# Substitutions in a minibinder against a YlxP-like protein

The target, a YlxP-like protein from Bacillales: MIGAVHCECLIYQAQSLKEKRAVLKSITARLKQKLNVSAAEMDYQNLWQRTAISVVTINQEKSIVEKELQAALDMIDQMPEIERTVTEYEWL

The starting binder, 87 residues long: SPEVVELMQRALDLVEVDPEEFERVARELFARAGSAEQVEGASVEELRGHYIAFALIAGYARVRRESGRPPGRYSDRELLDAVRRMR

Predicted complex (target, then binder):
Amino acid sequence: MIGAVHCECLIYQAQSLKEKRAVLKSITARLKQKLNVSAAEMDYQNLWQRTAISVVTINQEKSIVEKELQAALDMIDQMPEIERTVTEYEWL
Amino acid sequence: SPEVVELMQRALDLVEVDPEEFERVARELFARAGSAEQVEGASVEELRGHYIAFALIAGYARVRRESGRPPGRYSDRELLDAVRRMR
């Protein structure tokens, strides 16, 4: 089973693209370090206050994929700089 | 600030109907918000993107005060509607 979650997020208090990119680098690095996932910014690369992050993982059991993706969402939600607004799952 | 809120609400009314007046109001908004450099040289289309992101942040703060729903449950339309309710 391959699962993905697609998040649209607001980046609270970023004042430049440089600040936004530092936030994205931090969260994507932490996701890949702590979880068995790939993560990337998929849209809004030129906007400092908005991003779209996708997280993907693979496992034999769907329940394990679901738990990994939920853990990813929880990690994103723990960052004070990011507010997640839209979240969509995709099963591949 | 009340002045920033008023400009933001004016820009929201203009964004789909009057691109020239929208650009003028949005550039004033960003200047007063301390972000004039960030939008300097932006096309009207790019400025719309920056403005929508700014407005979504403001709308999100309002909806959180009103509802307290969990993250990931807010649409752009809902957040922009909340901007119209700010005072």

The site spans the target's strands and neighboring loops. Binder helix 4 lays Leu56, Ile57 and Tyr60 against target Leu10, while helix 3 meets target Trp48. A binder loop, residues 71 to 74, runs from the target's helical Asp77 along its strand at Arg84 and Thr85. On binder helix 5, Asp76 sits near target Arg50 and Glu8.

All structures here are predictions, and every outcome is computed from their interfaces rather than measured.

## Round 1: Pro71 to Asp

Changing loop residue Pro71 to Asp is predicted to destabilize the complex severely. Proline rests against target Asp77 and Arg84, whereas the variant has no reliable placement. Repulsion from Asp77 and the loss of proline's rigidity are plausible causes. Pro71 stays.

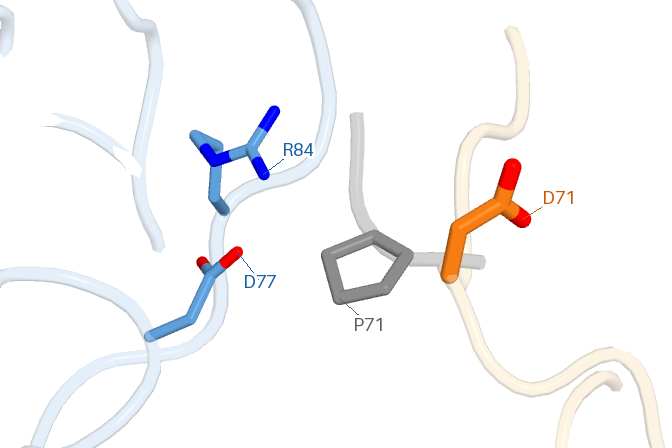
Pro71 (gray) to Asp (orange), overlaid on the earlier pose, with target Asp77 and Arg84 in blue. Each close-up shows one of several predicted models, with close polar atoms joined by dashes; the discussion ignores those that don't recur across predictions.

## Round 2: Ala61 to Arg

Ala61 to Arg, on helix 4, has a positive predicted effect. Alanine makes no consistent contact, but arginine reaches target Tyr12, probably because its long side chain can lie against the aromatic ring. Elsewhere, binder Gly72 gains a backbone hydrogen bond to target Thr87, and binder Tyr74 settles against target Thr85. This becomes the best design so far.

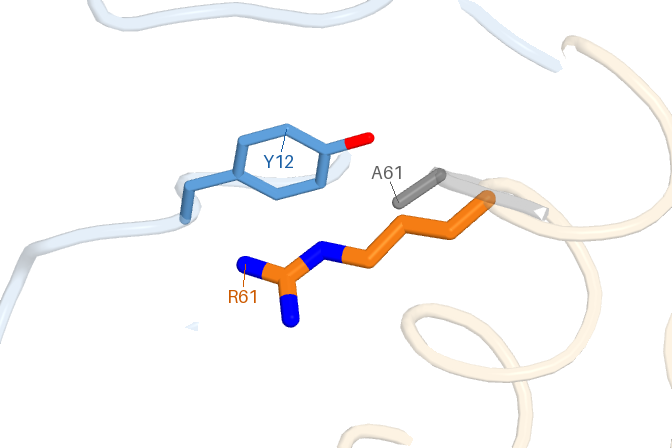
Ala61 to Arg, with target Tyr12.

## Round 3: Pro71 to Arg

The predicted effect of Pro71 to Arg is negative. Arginine keeps proline's contact with target Asp77, adds hydrogen bonds to the target backbone at Asp77 and Ile82, and forms a salt bridge with target Glu83. However, binder Tyr60 and Tyr74 lose their packing against target Thr85, and the bond to target Thr87 disappears. These losses may outweigh the gains, and proline is retained.

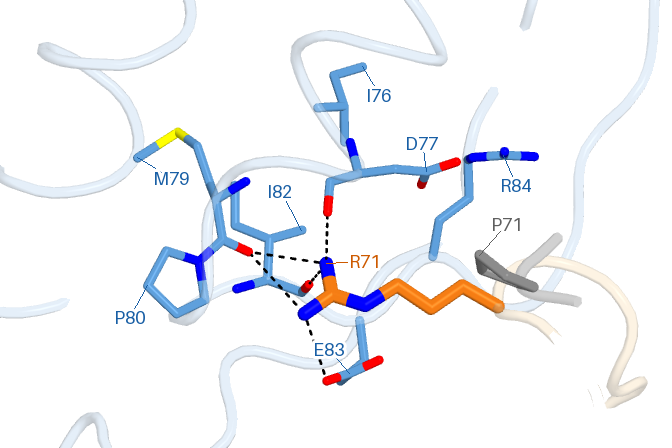
Pro71 to Arg, with target residues including Asp77, Ile82 and Glu83.

## Round 4: Ala53 to Ser and Ile57 to Asn

Together, Ala53 to Ser and Ile57 to Asn are predicted to destabilize the complex greatly. On helix 4, Ala53 grazes target Gln49 and Arg50, while Ile57 fits against target Leu10, Tyr12 and Gln49. The variant cannot be placed with confidence and is dropped. Burying two more polar groups may be costly, though this round cannot separate their effects.

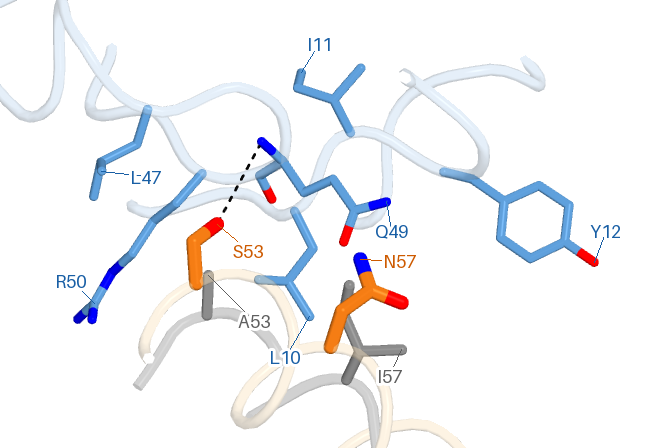
Ala53 to Ser and Ile57 to Asn, with target residues including Leu10, Tyr12 and Gln49.

## Round 5: Glu46 to Leu and Arg61 to Ser

Pairing Glu46 to Leu with Arg61 to Ser, both on helix 4, has a strongly negative predicted effect. Glu46 only brushes target Leu47, and Arg61 leans on target Tyr12. Serine is probably too short for that contact, but no dependable pose emerges and either substitution could be responsible. Neither is kept.

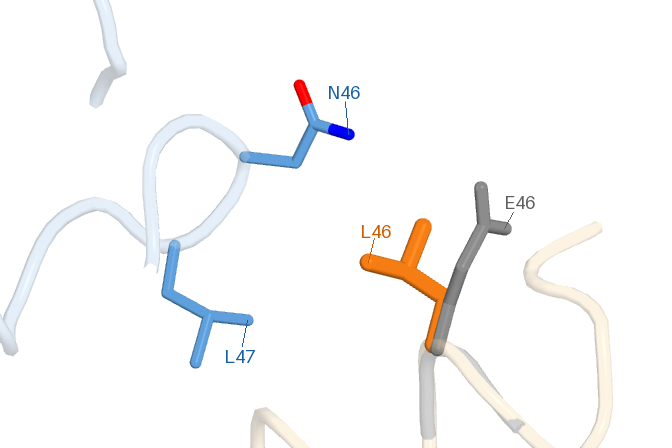
Glu46 to Leu, overlaid on the earlier pose, with target Asn46 and Leu47.

## Round 6: Gln38 to Trp and Ile57 to Phe

A large destabilization is predicted for Gln38 to Trp with Ile57 to Phe. Gln38, on helix 3, lies against target Trp48, and Ile57 sits among target Leu10, Tyr12 and Gln49. Aromatic rings may crowd one or both places, although the variant's pose is too uncertain to show this. The pair is set aside.

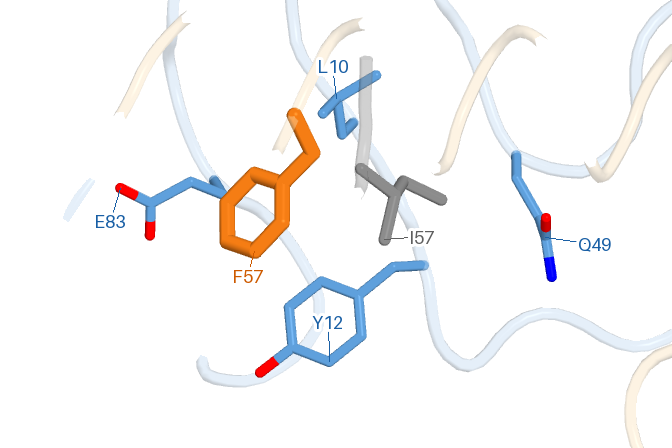
Ile57 to Phe, with target Leu10, Tyr12, Gln49 and Glu83.

## Round 7: Ser35 to Arg and Arg73 to Ser

Ser35 to Arg and Arg73 to Ser are jointly predicted to stabilize the complex. On helix 3, Ser35 has no lasting contact, while arginine just reaches target Gln49. Loop position 73 keeps its hydrogen bond to target Thr85, which joins the two backbones and so needs no arginine. Binder Gln38 gains a hydrogen bond to target Gln49, and binder Gly72 now pairs with the backbone of target Thr87. Neither substitution can be credited alone, and both carry forward.

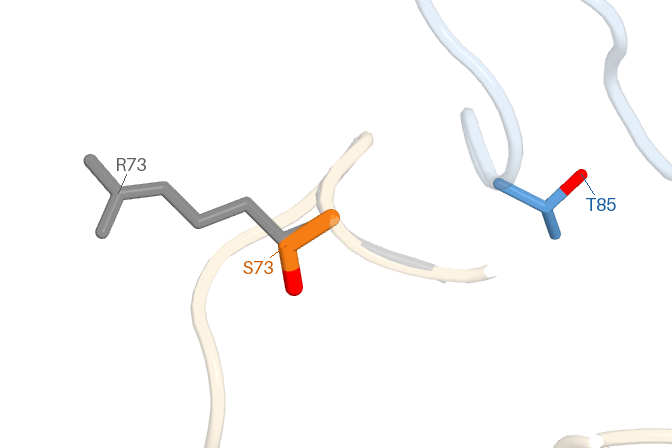
Arg73 to Ser, with target Thr85.

## Round 8: Pro71 to Gln

For Pro71 to Gln, the predicted effect is strongly negative. Glutamine still touches target Asp77 and adds a hydrogen bond to target Glu83, but binder Gln38 loses its bond to target Gln49, and binder Tyr74 its packing against target Thr85. The loop may sit less well, though these changes hardly explain so large a drop. Proline remains.

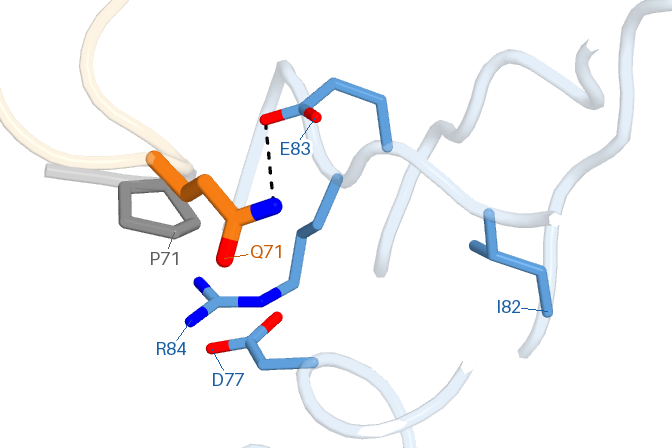
Pro71 to Gln, with target Asp77, Ile82, Glu83 and Arg84.

## Round 9: Leu56 to Ile

Leu56 to Ile, on helix 4, is predicted to destabilize the complex sharply. Leucine touches both Leu10 and Arg50 of the target, while isoleucine reaches only Leu10. The hydrogen bond from binder Gln38 to target Gln49 also goes. The two side chains are equal in size, so shape is the likely cause: isoleucine branches nearer the backbone and fills the space differently. Leu56 is kept.

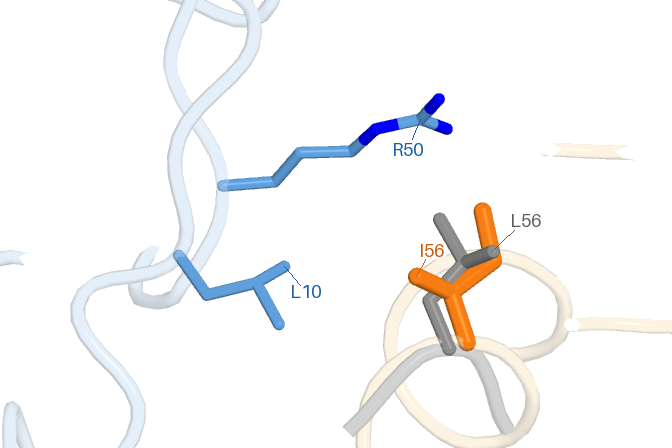
Leu56 to Ile, with target Leu10 and Arg50.

## Round 10: Leu56 to Phe and Arg64 to Trp

Combining Leu56 to Phe with Arg64 to Trp gives a large negative predicted effect. On helix 4, Arg64 forms a salt bridge with target Glu83, which tryptophan cannot do, and phenylalanine may overfill leucine's place beside target Leu10 and Arg50. Both explanations are inferences, since the variant lacks a trustworthy pose. It is discarded.

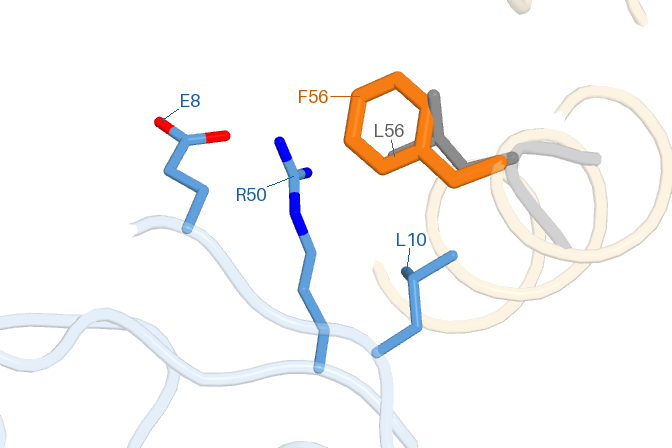
Leu56 to Phe, overlaid on the earlier pose, with target Glu8, Leu10 and Arg50.

## Round 11: Gly72 to Gln

In the loop, Gly72 to Gln is predicted to destabilize the complex heavily. Glycine's backbone hydrogen-bonds to the target backbone at Arg84 and Thr87, and with glutamine no convincing arrangement appears. That close approach probably depends on glycine's small size or unusual backbone freedom. Glycine stays.

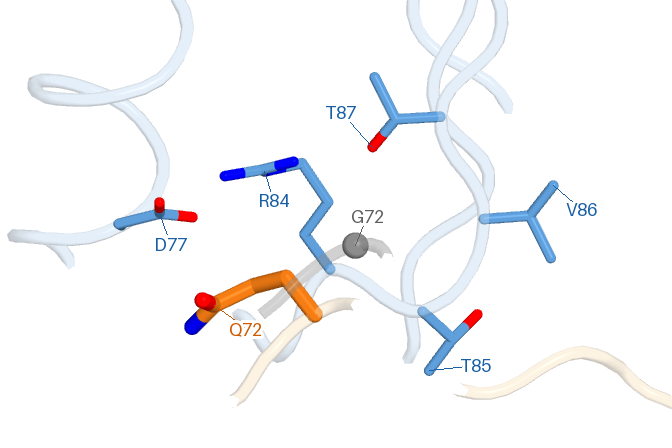
Gly72 to Gln, with target Asp77 and Arg84 through Thr87.

## Round 12: Ile57 to Val and Arg61 to Gly

The prediction for Ile57 to Val with Arg61 to Gly is strongly negative. Both existing residues contact target Tyr12, and Ile57 also meets target Leu10 and Gln49. The variant's position on the target is unresolved. Shorter side chains may leave Tyr12 uncovered, and glycine may also loosen helix 4. Neither substitution goes forward.

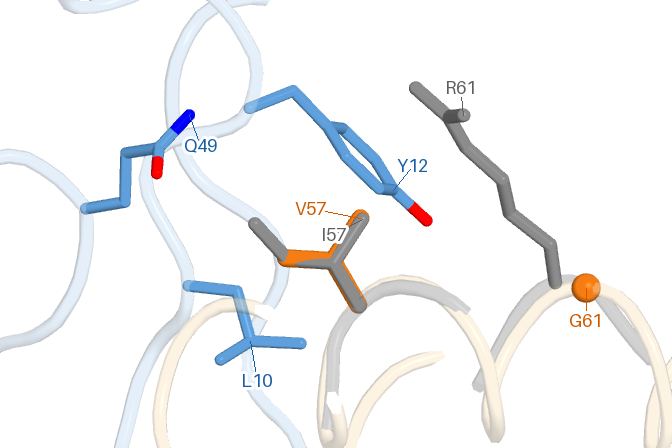
Ile57 to Val and Arg61 to Gly, overlaid on the earlier pose, with target Leu10, Tyr12 and Gln49.

## Round 13: Ile57 to Met and Asp76 to His

Ile57 to Met plus Asp76 to His is predicted to destabilize the complex greatly. Histidine removes the negative charge that pairs helix 5 with target Arg50, while methionine puts a more flexible chain beside target Leu10 and Tyr12. Either could explain why no clear binding mode is found. The best design so far is unchanged.

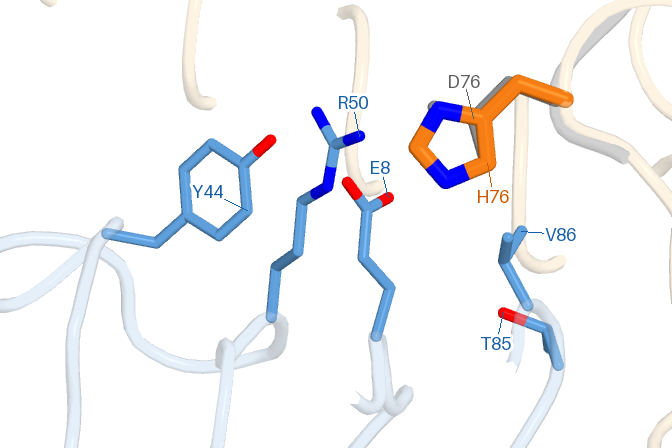
Asp76 to His, overlaid on the earlier pose, with target residues including Glu8 and Arg50.

## Round 14: Leu56 to Tyr

Leu56 to Tyr has a strongly negative predicted effect. Leucine fits against target Leu10 and Arg50, but the tyrosine variant finds no reliable pose and is rejected. Alongside the isoleucine result, this suggests a space suited to leucine's particular size and shape.

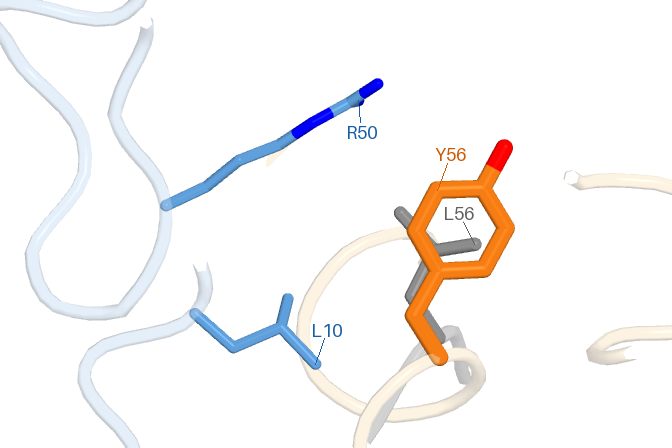
Leu56 to Tyr, with target Leu10 and Arg50.

## Round 15: Gln38 to Met

On helix 3, Gln38 to Met is predicted to stabilize the complex. Methionine gives up glutamine's hydrogen bond to target Gln49 but stays against target Trp48, and binder Ala53 now packs against target Gln49. A flexible, nonpolar chain probably suits the tryptophan ring better than an amide does. Met38 joins the best design so far.

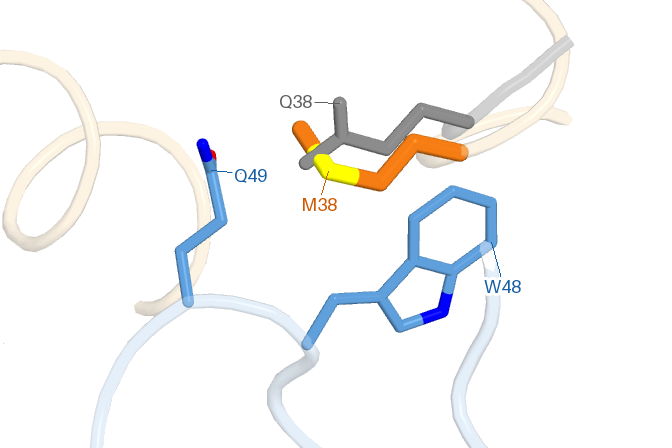
Gln38 to Met, with target Trp48 and Gln49.

## Round 16: Ile57 to Asn

Ile57 to Asn alone leaves predicted stability about the same. Asparagine retains the contacts with target Leu10 and Tyr12, and trades packing against target Gln49 for a hydrogen bond to its backbone. That bond may offset the lost packing, which includes binder Ala53's contact with the same residue. The drop in round 4 may therefore reflect Ser53, the combination or the earlier sequence context. Ile57 is retained.

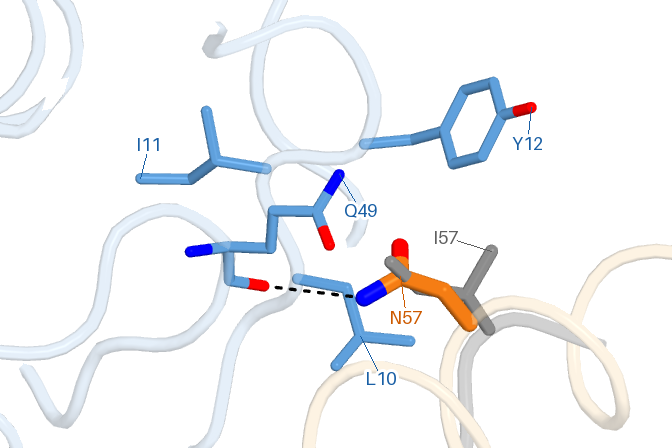
Ile57 to Asn, with target Leu10, Ile11, Tyr12 and Gln49.

## Round 17: Tyr74 to Val

Severe destabilization is predicted for Tyr74 to Val in the loop. Tyrosine both lies against target Thr85 and bonds to its backbone. Valine merely skims target Thr85 and Val86, and binder Ser73 also loses its backbone bond to Thr85. The ring thus seems to help align the loop with the target strand. Tyr74 stays.

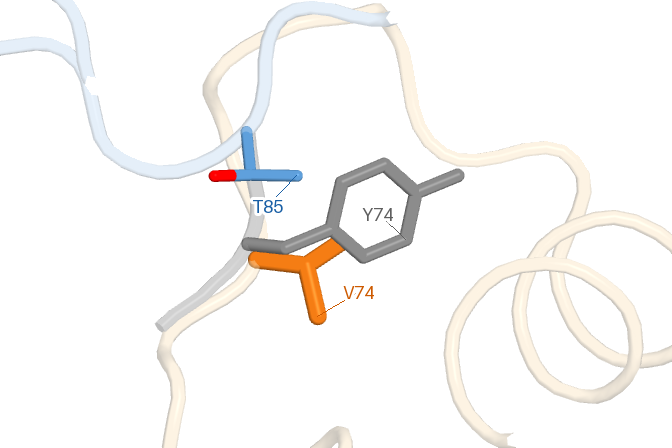
Tyr74 to Val, with target Thr85.

## Round 18: Asp76 to Val

With Asp76 to Val, on helix 5, the predicted effect is strongly negative. Valine removes a like charge near target Glu8 but cannot form the salt bridge with target Arg50, and the variant has no well-defined pose. The attraction apparently matters more than the repulsion. Aspartate is kept.

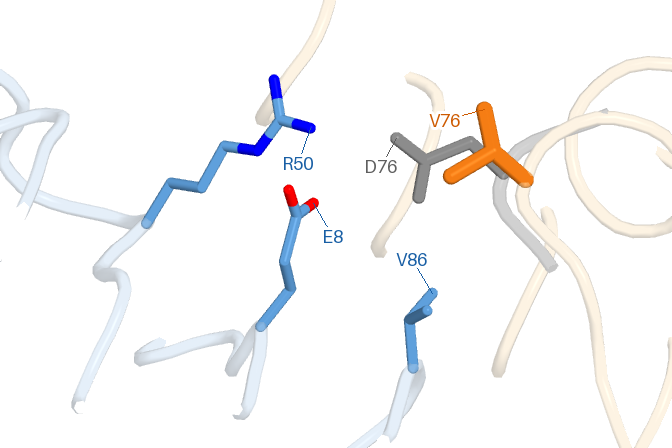
Asp76 to Val, overlaid on the earlier pose, with target Glu8, Arg50 and Val86.

## Round 19: Pro71 to Arg

Pro71 to Arg, made on the current sequence, has a roughly neutral predicted effect. Arginine keeps the contact with target Asp77 and bonds to its backbone, while binder Tyr74 loses its packing against target Thr85. Unlike in round 3, binder Tyr60 and Gly72 hold their contacts, which may explain the milder outcome. The substitution is not adopted.

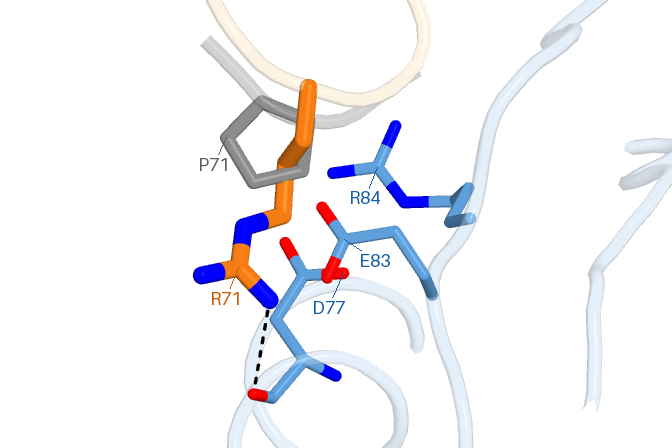
Pro71 to Arg, with target Asp77, Glu83 and Arg84.

## The resulting design

The best design overall: SPEVVELMQRALDLVEVDPEEFERVARELFARAGRAEMVEGASVEELRGHYIAFALIAGYRRVRRESGRPPGSYSDRELLDAVRRMR

It carries Ser35 to Arg, Gln38 to Met, Ala61 to Arg and Arg73 to Ser, and its complex is predicted to be far more stable than the starting one. The interface is modelled with confidence, and in it binder Arg35 hydrogen-bonds to the backbone of target Tyr12.

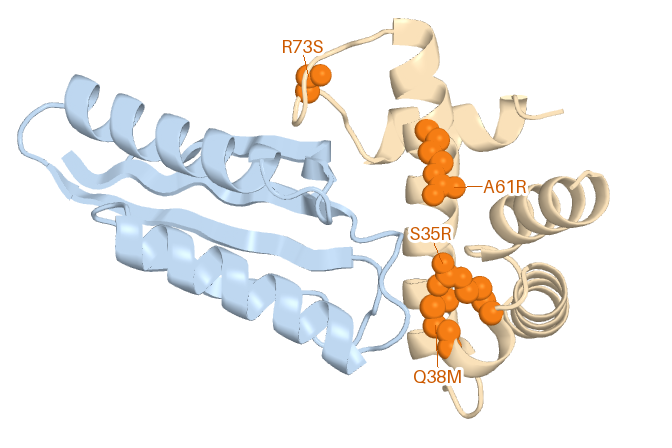
The final complex, with the target pale blue, the binder pale orange and the side chains that differ from the start as orange spheres.

## What this target wants from a binder

The predictions favor a helix that covers target Leu10 with binder Leu56, Ile57 and Tyr60. Position 56 prefers leucine to the β-branched or aromatic residues tried, while position 57 also accepts asparagine in one context. At the rim, they favor nonpolar Met38 against target Trp48 and the long Arg61 against target Tyr12.

Along target Arg84 to Thr87, they favor backbone pairing by the binder loop, with glycine at 72 and tyrosine at 74. Position 73 pairs with either serine or arginine. Proline is the safest choice at 71, where arginine is at best neutral and aspartate and glutamine fare much worse.

The models also favor an acid at binder position 76 for target Arg50. They pair binder Arg64 with target Glu83, though that contact is never tested alone. They argue against crowding helix 4, removing the charge at 76, and gaining a side-chain hydrogen bond at the expense of the loop's fit along the target strand.